Scientist: The target is a MerR-family DNA-binding transcriptional regulator from Actinomycetes, possibly a single domain of it: MRIGELSRASGVSNRSLRYYESQGLIRSTRSTGGWRDFDPSMIERVVMIQHLLAAGLSSFTISELLPCLDAAPEERTGVMEAVLEQEVHRLEAKRRDIDRELDVLQTLRRDLGESPRADLRESRNSTVEPTGKVDQGSWPAHPTSEER

The starting minibinder is: SGSVTEEEAEAAMKEAREKYKNGTITYEELDEGYRKFDEYYMAQEAEDEDEDEDEDEDSEEEFERIFKEFLAIIRR

Computed backbone of the complex, before any changes:
Amino acid sequence: MRIGELSRASGVSNRSLRYYESQGLIRSTRSTGGWRDFDPSMIERVVMIQHLLAAGLSSFTISELLPCLDAAPEERTGVMEAVLEQEVHRLEAKRRDIDRELDVLQTLRRDLGESPRADLRESRNSTVEPTGKVDQGSWPAHPTSEER
Amino acid sequence: SGSVTEEEAEAAMKEAREKYKNGTITYEELDEGYRKFDEYYMAQEAEDEDEDEDEDEDSEEEFERIFKEFLAIIRR
Repeated sequence: MRIGELSRASGVSNRSLRYYESQGLIRSTRSTGGWRDFDPSMIERVVMIQHLLAAGLSSFTISELLPCLDAAPEERTGVMEAVLEQEVHRLEAKRRDIDRELDVLQTLRRDLGESPRADLRESRNSTVEPTGKVDQGSWPAHPTSEER
Repeated sequence: SGSVTEEEAEAAMKEAREKYKNGTITYEELDEGYRKFDEYYMAQEAEDEDEDEDEDEDSEEEFERIFKEFLAIIRR
């Protein structure tokens, strides 16, 4: 199929598809006229690439993983497992950095609120309701409720 | 006249892969650089399923900026 057909079928722009091809994530052959011709299996491949990018994997990491995913399950190697584990570790480190940044901001916000005597109850206080009686008519929240 | 082409960016990405393989840059540096280009192309998709082959002027400016940031990472 031509790149425009792949774009329509996968929901990914021609420009992004050319980028994926340049990074070795998808493959094409040259037609007699010199146009890119993609095997229909590239539709599923492009959809998978989109999901992996959305999960926060880089195109480089994806290029390392895709050959392993194309292999039979018994041919998948410890290299694939190591790449995934390294990516998980990296995401965990980023999460810790984000948590630290939030802690700094929360501390700063608290200090500013204390200076002018802000209401500290909401920033550090209990999330427990003061009285537990607001239950009727609102909250057995589950899918069998009659709200429609 | 100083616009960065996709071929120039591709060559720089290859340079980065070589530097990673020989230990000149870390996986994190390579990955951070690649993510700048990935985010650029993903932003194009999120903006309105733009399927045209033409590039927006703002897009071209941002691509050039991303390319320079990429080079700064891999060439220090």

Colleague: Every structure here, like every gain, loss or lack of change, is computed rather than measured.

Scientist: Take R17Q. In the binder's first helix, Arg17 packs against the target's Phe60 and hydrogen-bonds to Ser63.

Colleague: It is predicted to be neutral, so the starting design remains the incumbent. Gln17 still meets Phe60, and the lost bond to Ser63 seems dispensable.

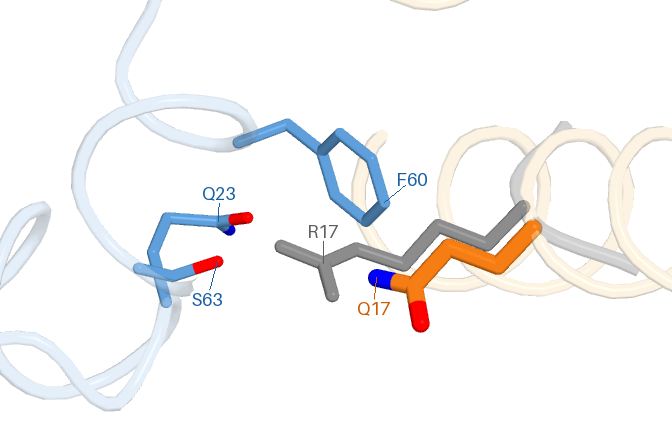
R17Q near the target's Gln23, Phe60 and Ser63, with the old side chain gray, the new one orange and target residues blue. Only one of the repeated predictions is pictured each time, with dashes for its possible hydrogen bonds; a bond that most other predictions lack is treated as absent in the text.

Scientist: And E28D+F37H, in the second helix? Glu28 has no lasting contact, while Phe37 rests on the target's Tyr19.

Colleague: That mutant scores far below the incumbent, with no reliable binding mode. A more polar ring may suit Tyr19 poorly, or aspartate may weaken the helix; the pair doesn't separate these.

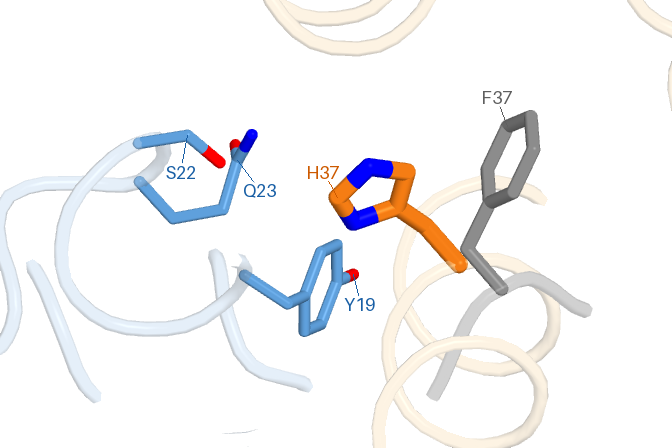
F37H, overlaid on the earlier pose, near the target's Tyr19, Ser22 and Gln23.

Scientist: What about Y40D? Tyr40 lies against the target's Arg15 and hydrogen-bonds to it.

Colleague: A predicted loss. Despite its complementary charge, Asp40 makes no persistent contact, probably because it is too short to reach Arg15.

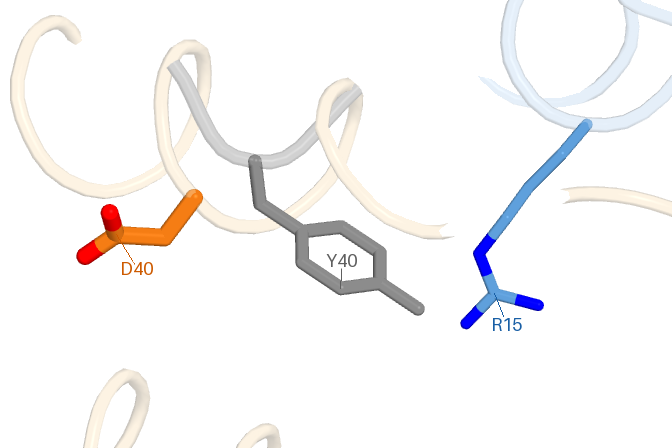
Y40D beside the target's Arg15.

Scientist: In R35H+Y41I, Arg35 touches the target's Ser58, bonds to the Gly56 backbone and forms a salt bridge with Glu87. Tyr41 covers the target's Arg15 and Tyr19.

Colleague: The pair is predicted to destabilize the complex, and its placement becomes uncertain. Losing either arginine's reach or tyrosine's broad ring could be responsible.

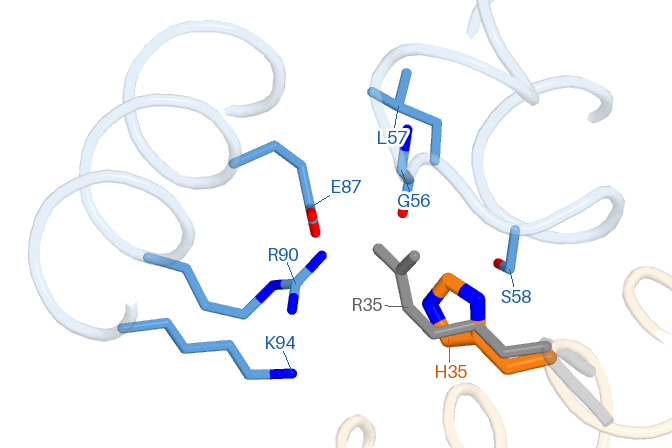
R35H near the target's Gly56, Ser58 and Glu87.

Scientist: How does M42I fare? Met42 leans on the target's Leu53.

Colleague: It scores below the incumbent. Ile42 still touches Leu53, but the binder's Asp38 no longer does, and Phe37 leaves the target's Tyr19. A stiffer, branched side chain may disturb its neighbors' fit.

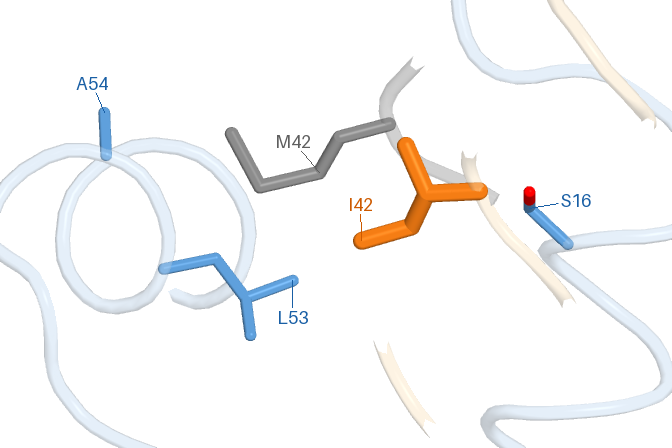
M42I near the target's Leu53 and Ala54.

Scientist: Consider E45Q. Late in the second helix, Glu45 touches the target's Val12 and Ser13, and hydrogen-bonds to Ser13, backbone included, and Ser16.

Colleague: No real change is predicted. Gln45 keeps only the Val12 contact, but the backbone of the binder's Tyr41 now bonds to Ser16, perhaps compensating.

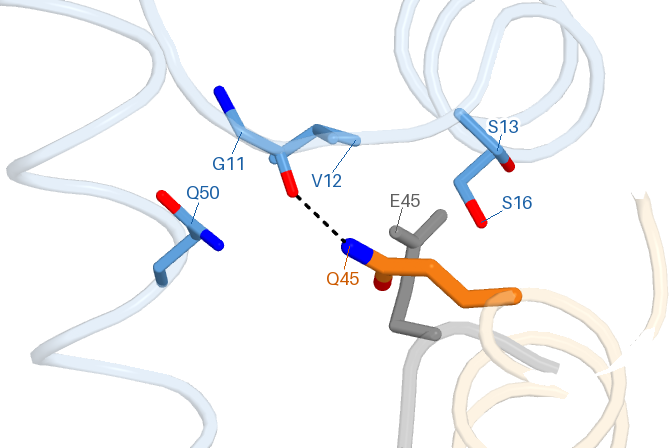
E45Q near the target's Val12, Ser13 and Ser16.

Scientist: What of Y27Q+Y41D? Tyr27, early in the second helix, packs against the target's Phe60 and Gln86 and bonds to Thr61 and Glu87. Tyr41 sits over Arg15 and Tyr19.

Colleague: A large predicted loss, with no trustworthy arrangement of the complex. Removing aromatic surface at both ends of the helix is a plausible cause, though neither mutation is isolated.

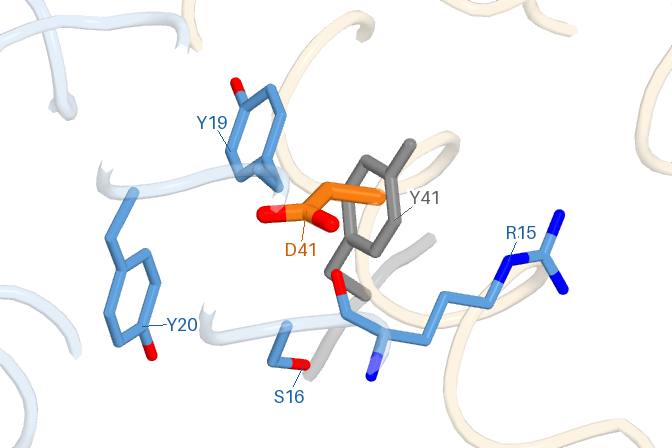
Y41D, overlaid on the earlier pose, near the target's Arg15, Ser16 and Tyr19.

Scientist: And E51I? Glu51 sits in a binder loop, with no consistent target contact.

Colleague: It scores level with the incumbent. Ile51 also stays clear of the target, so its greasy side chain apparently has nothing to bury against.

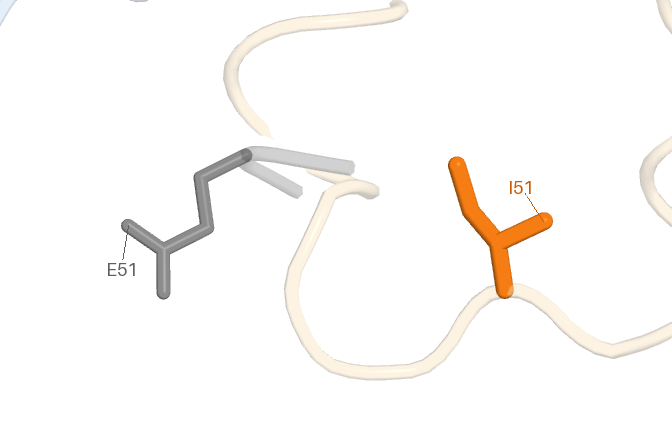
E51I, with the old binder overlaid on the new pose and no target residue near enough to draw.

Scientist: E45D shortens the glutamate that meets the target's Val12, Ser13 and Ser16. What happens?

Colleague: It is predicted to stabilize the complex and becomes the incumbent. Asp45 bonds to both serines, and the binder's Arg17 gains a bond to the target's Gln23. The shorter acid may hold those serines with less flexibility to give up.

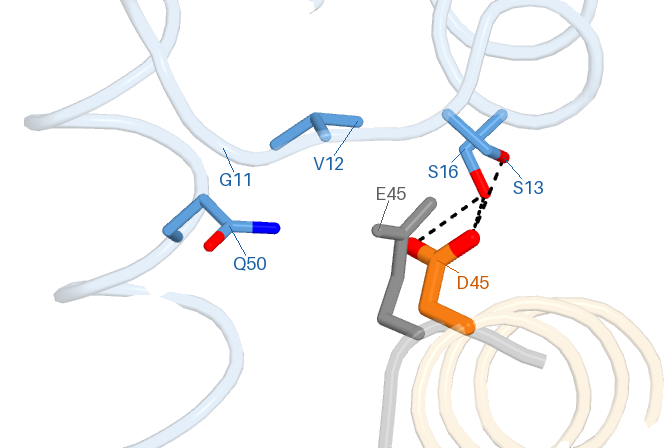
E45D near the target's Val12, Ser13 and Ser16.

Scientist: On that background, what does E10Q do? Glu10, in the first helix, touches the target's Ser22.

Colleague: The prediction is neutral. Gln10 makes the same contact, suggesting the charge matters little.

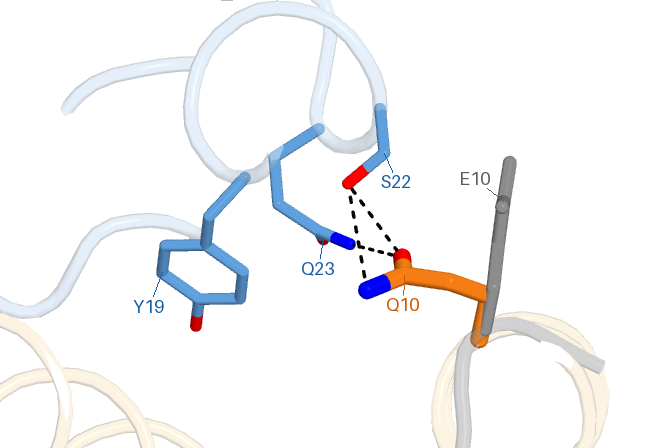
E10Q near the target's Tyr19, Ser22 and Gln23.

Scientist: Then Y41R, replacing the ring that lies on the target's Arg15 and Tyr19?

Colleague: It is predicted to be strongly deleterious, and the binder finds no dependable position. Charge repulsion from Arg15 may contribute, but the isoleucine and aspartate mutants also lost ground, albeit with partner mutations. The missing ring is the common thread.

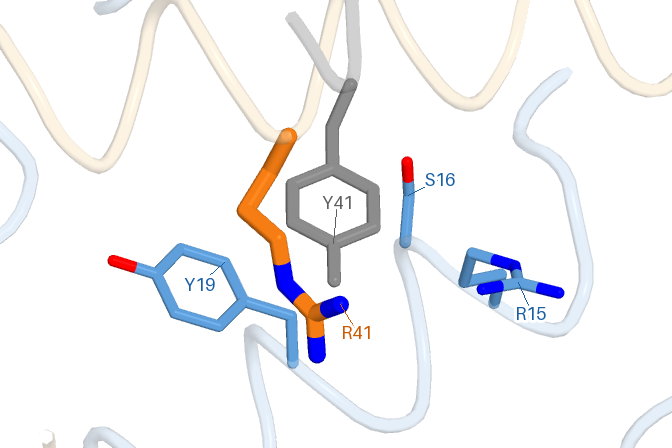
Y41R near the target's Arg15, Ser16 and Tyr19.

Scientist: How about Y27H? Tyr27 currently contacts the target's Phe60 and Gln86 and bonds to Thr61.

Colleague: A predicted gain, and it is carried forward. His27 keeps Phe60 and bonds to the target's Glu64, while the binder's Gln44 picks up a bond to Arg15. A compact, polar ring may fit this partly acidic edge better.

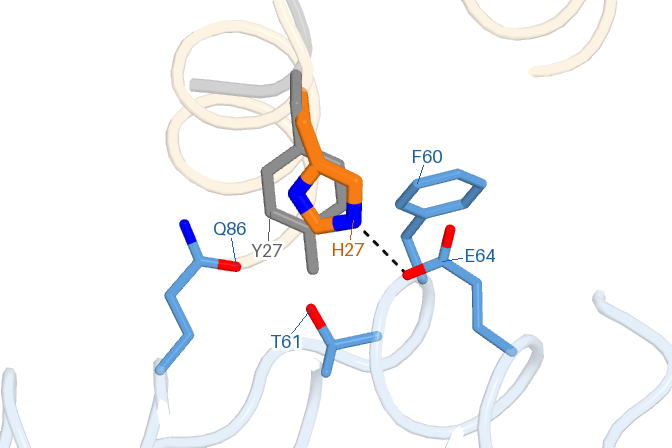
Y27H near the target's Phe60, Thr61, Glu64 and Gln86.

Scientist: L30A trims a leucine that rests against the target's Phe60. Does that matter?

Colleague: The mutant scores about the same as the incumbent. Ala30 still reaches Phe60, so the extra bulk looks optional.

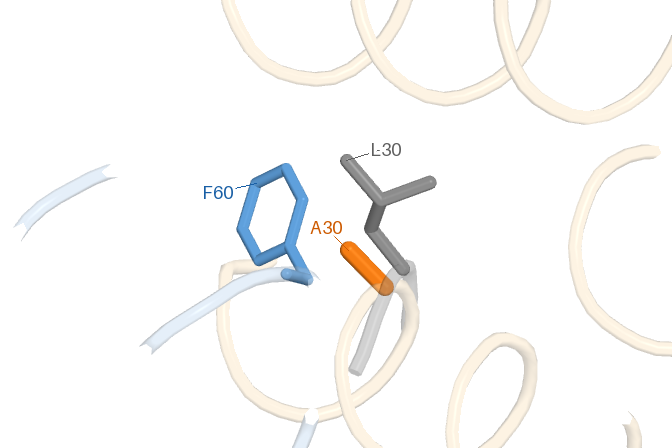
L30A beside the target's Phe60.

Scientist: Take R17K+D45E. Arg17 meets the target's Gln23 and Phe60, and Asp45 bonds to Ser13 and Ser16.

Colleague: Together they are predicted to be neutral, so Arg17 and Asp45 stay. Lys17 keeps Phe60 but drops Gln23; Glu45 holds both serines and adds Val12. The contacts don't explain why undoing E45D costs nothing apparent here.

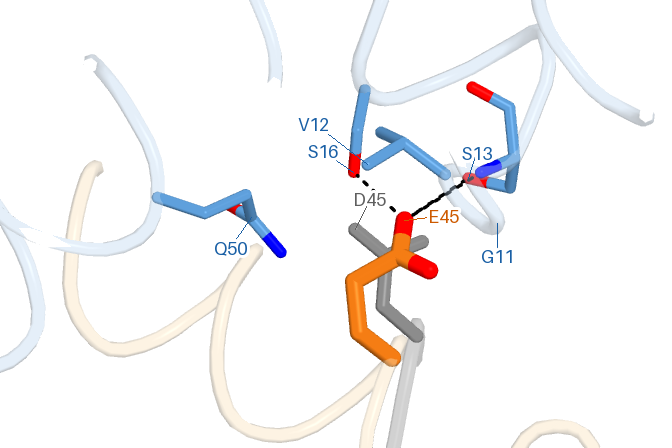
D45E near the target's Val12, Ser13 and Ser16.

Scientist: And D31H+Q44L? Asp31 bonds to the target's Ser58 and Thr61 and lies near the like-charged Glu87. Gln44 bonds to the target's Arg15.

Colleague: The pair is predicted to be beneficial, making a new incumbent. His31 packs on the target's Ser58 and Arg90 and bonds to Arg90, while Leu44 only grazes Arg15. The binder's His27 trades Phe60 and its Glu64 bond for Gln86, and Arg35 gains a bond to the Leu53 backbone. Relieving repulsion from Glu87 is a plausible reason, but neither mutation can be credited alone.

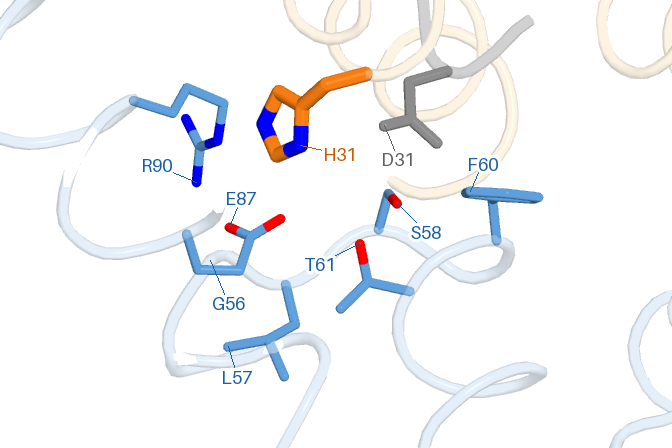
D31H near the target's Ser58, Thr61, Glu87 and Arg90.

Scientist: What does M42R do to the methionine lying on the target's Leu53?

Colleague: It is predicted to destabilize the complex. Arg42 touches both Leu53 and Ala54, but a charge probably suits that nonpolar patch poorly. Given the isoleucine result, both shape and hydrophobicity seem to count.

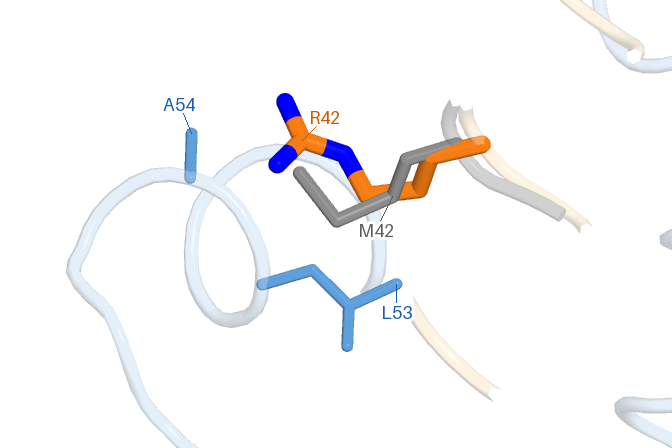
M42R near the target's Leu53 and Ala54.

Scientist: Y34F removes the hydroxyl from a ring touching the target's Ser59 and Phe60. What follows?

Colleague: Essentially no predicted change, and Tyr34 stays. Phe34 loses Ser59 but keeps Phe60, so the ring likely does the useful work.

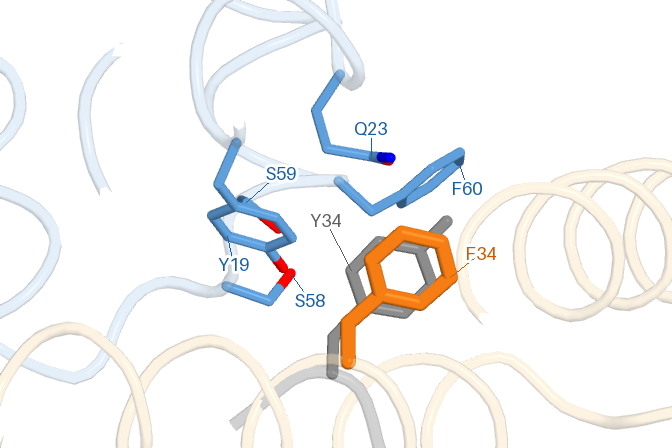
Y34F near the target's Gln23, Ser59 and Phe60.

Scientist: And D38E? Midway along the second helix, Asp38 touches the target's Leu53 and Ser59 and bonds to Tyr19 and Ser59, including the serine's backbone.

Colleague: It scores below the incumbent. Glu38 keeps those bonds and adds packing against Tyr19 and Ser58, but the binder's Phe37 loses Tyr19. The longer side chain may crowd a snug site.

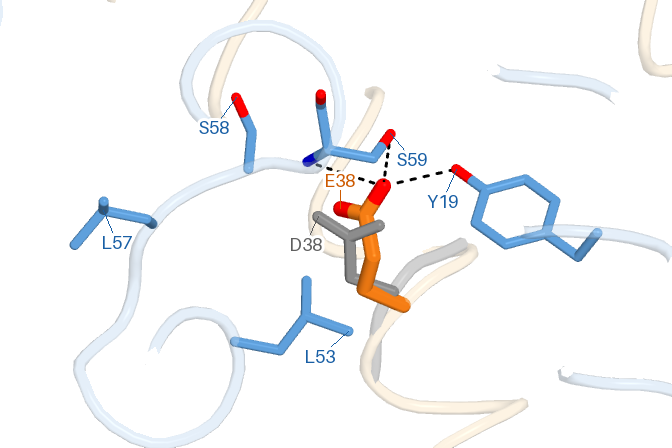
D38E near the target's Tyr19, Leu53, Ser58 and Ser59.

Scientist: Which design comes out on top?

Colleague: The one carrying Y27H+D31H+Q44L+E45D, which scores far above the start and has a confidently predicted interface: SGSVTEEEAEAAMKEAREKYKNGTITHEELHEGYRKFDEYYMALDAEDEDEDEDEDEDSEEEFERIFKEFLAIIRR

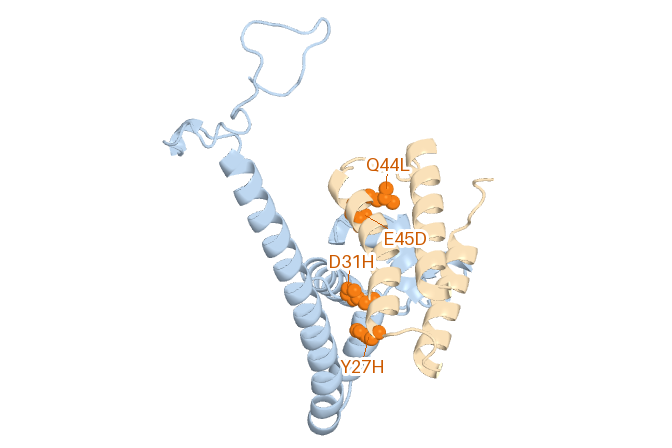
The final complex, with the target pale blue, the binder pale orange and side chains that differ from the start as orange spheres.

Scientist: So what does this target want from a binder?

Colleague: The predictions favor an interface carried mainly by the binder's second helix. Around the target's Arg15 and Tyr19, they favor aromatics: Tyr41 most clearly, Tyr40, and probably Phe37. They prefer short acids at 38, facing Tyr19 and Ser59, and less firmly at 45, facing Ser13 and Ser16. Flexible, nonpolar Met42 suits the target's Leu53.

Near the target's Gln86, Glu87 and Arg90, they favor histidine at 27 and, with Leu44 alongside, at 31. Arg35 bonds to the target's backbone around Leu53 and Leu57, though its contribution is never isolated. The target's Phe60 is covered by binder residues 17, 20, 30 and 34, and the mutations tried at 17, 30 and 34 are tolerated.

The predictions argue against trading the rings at 40 and 41 for charges, putting a branched or charged residue at 42, or lengthening Asp38. As Arg42 and Glu38 show, touching more of the target need not bring a predicted gain.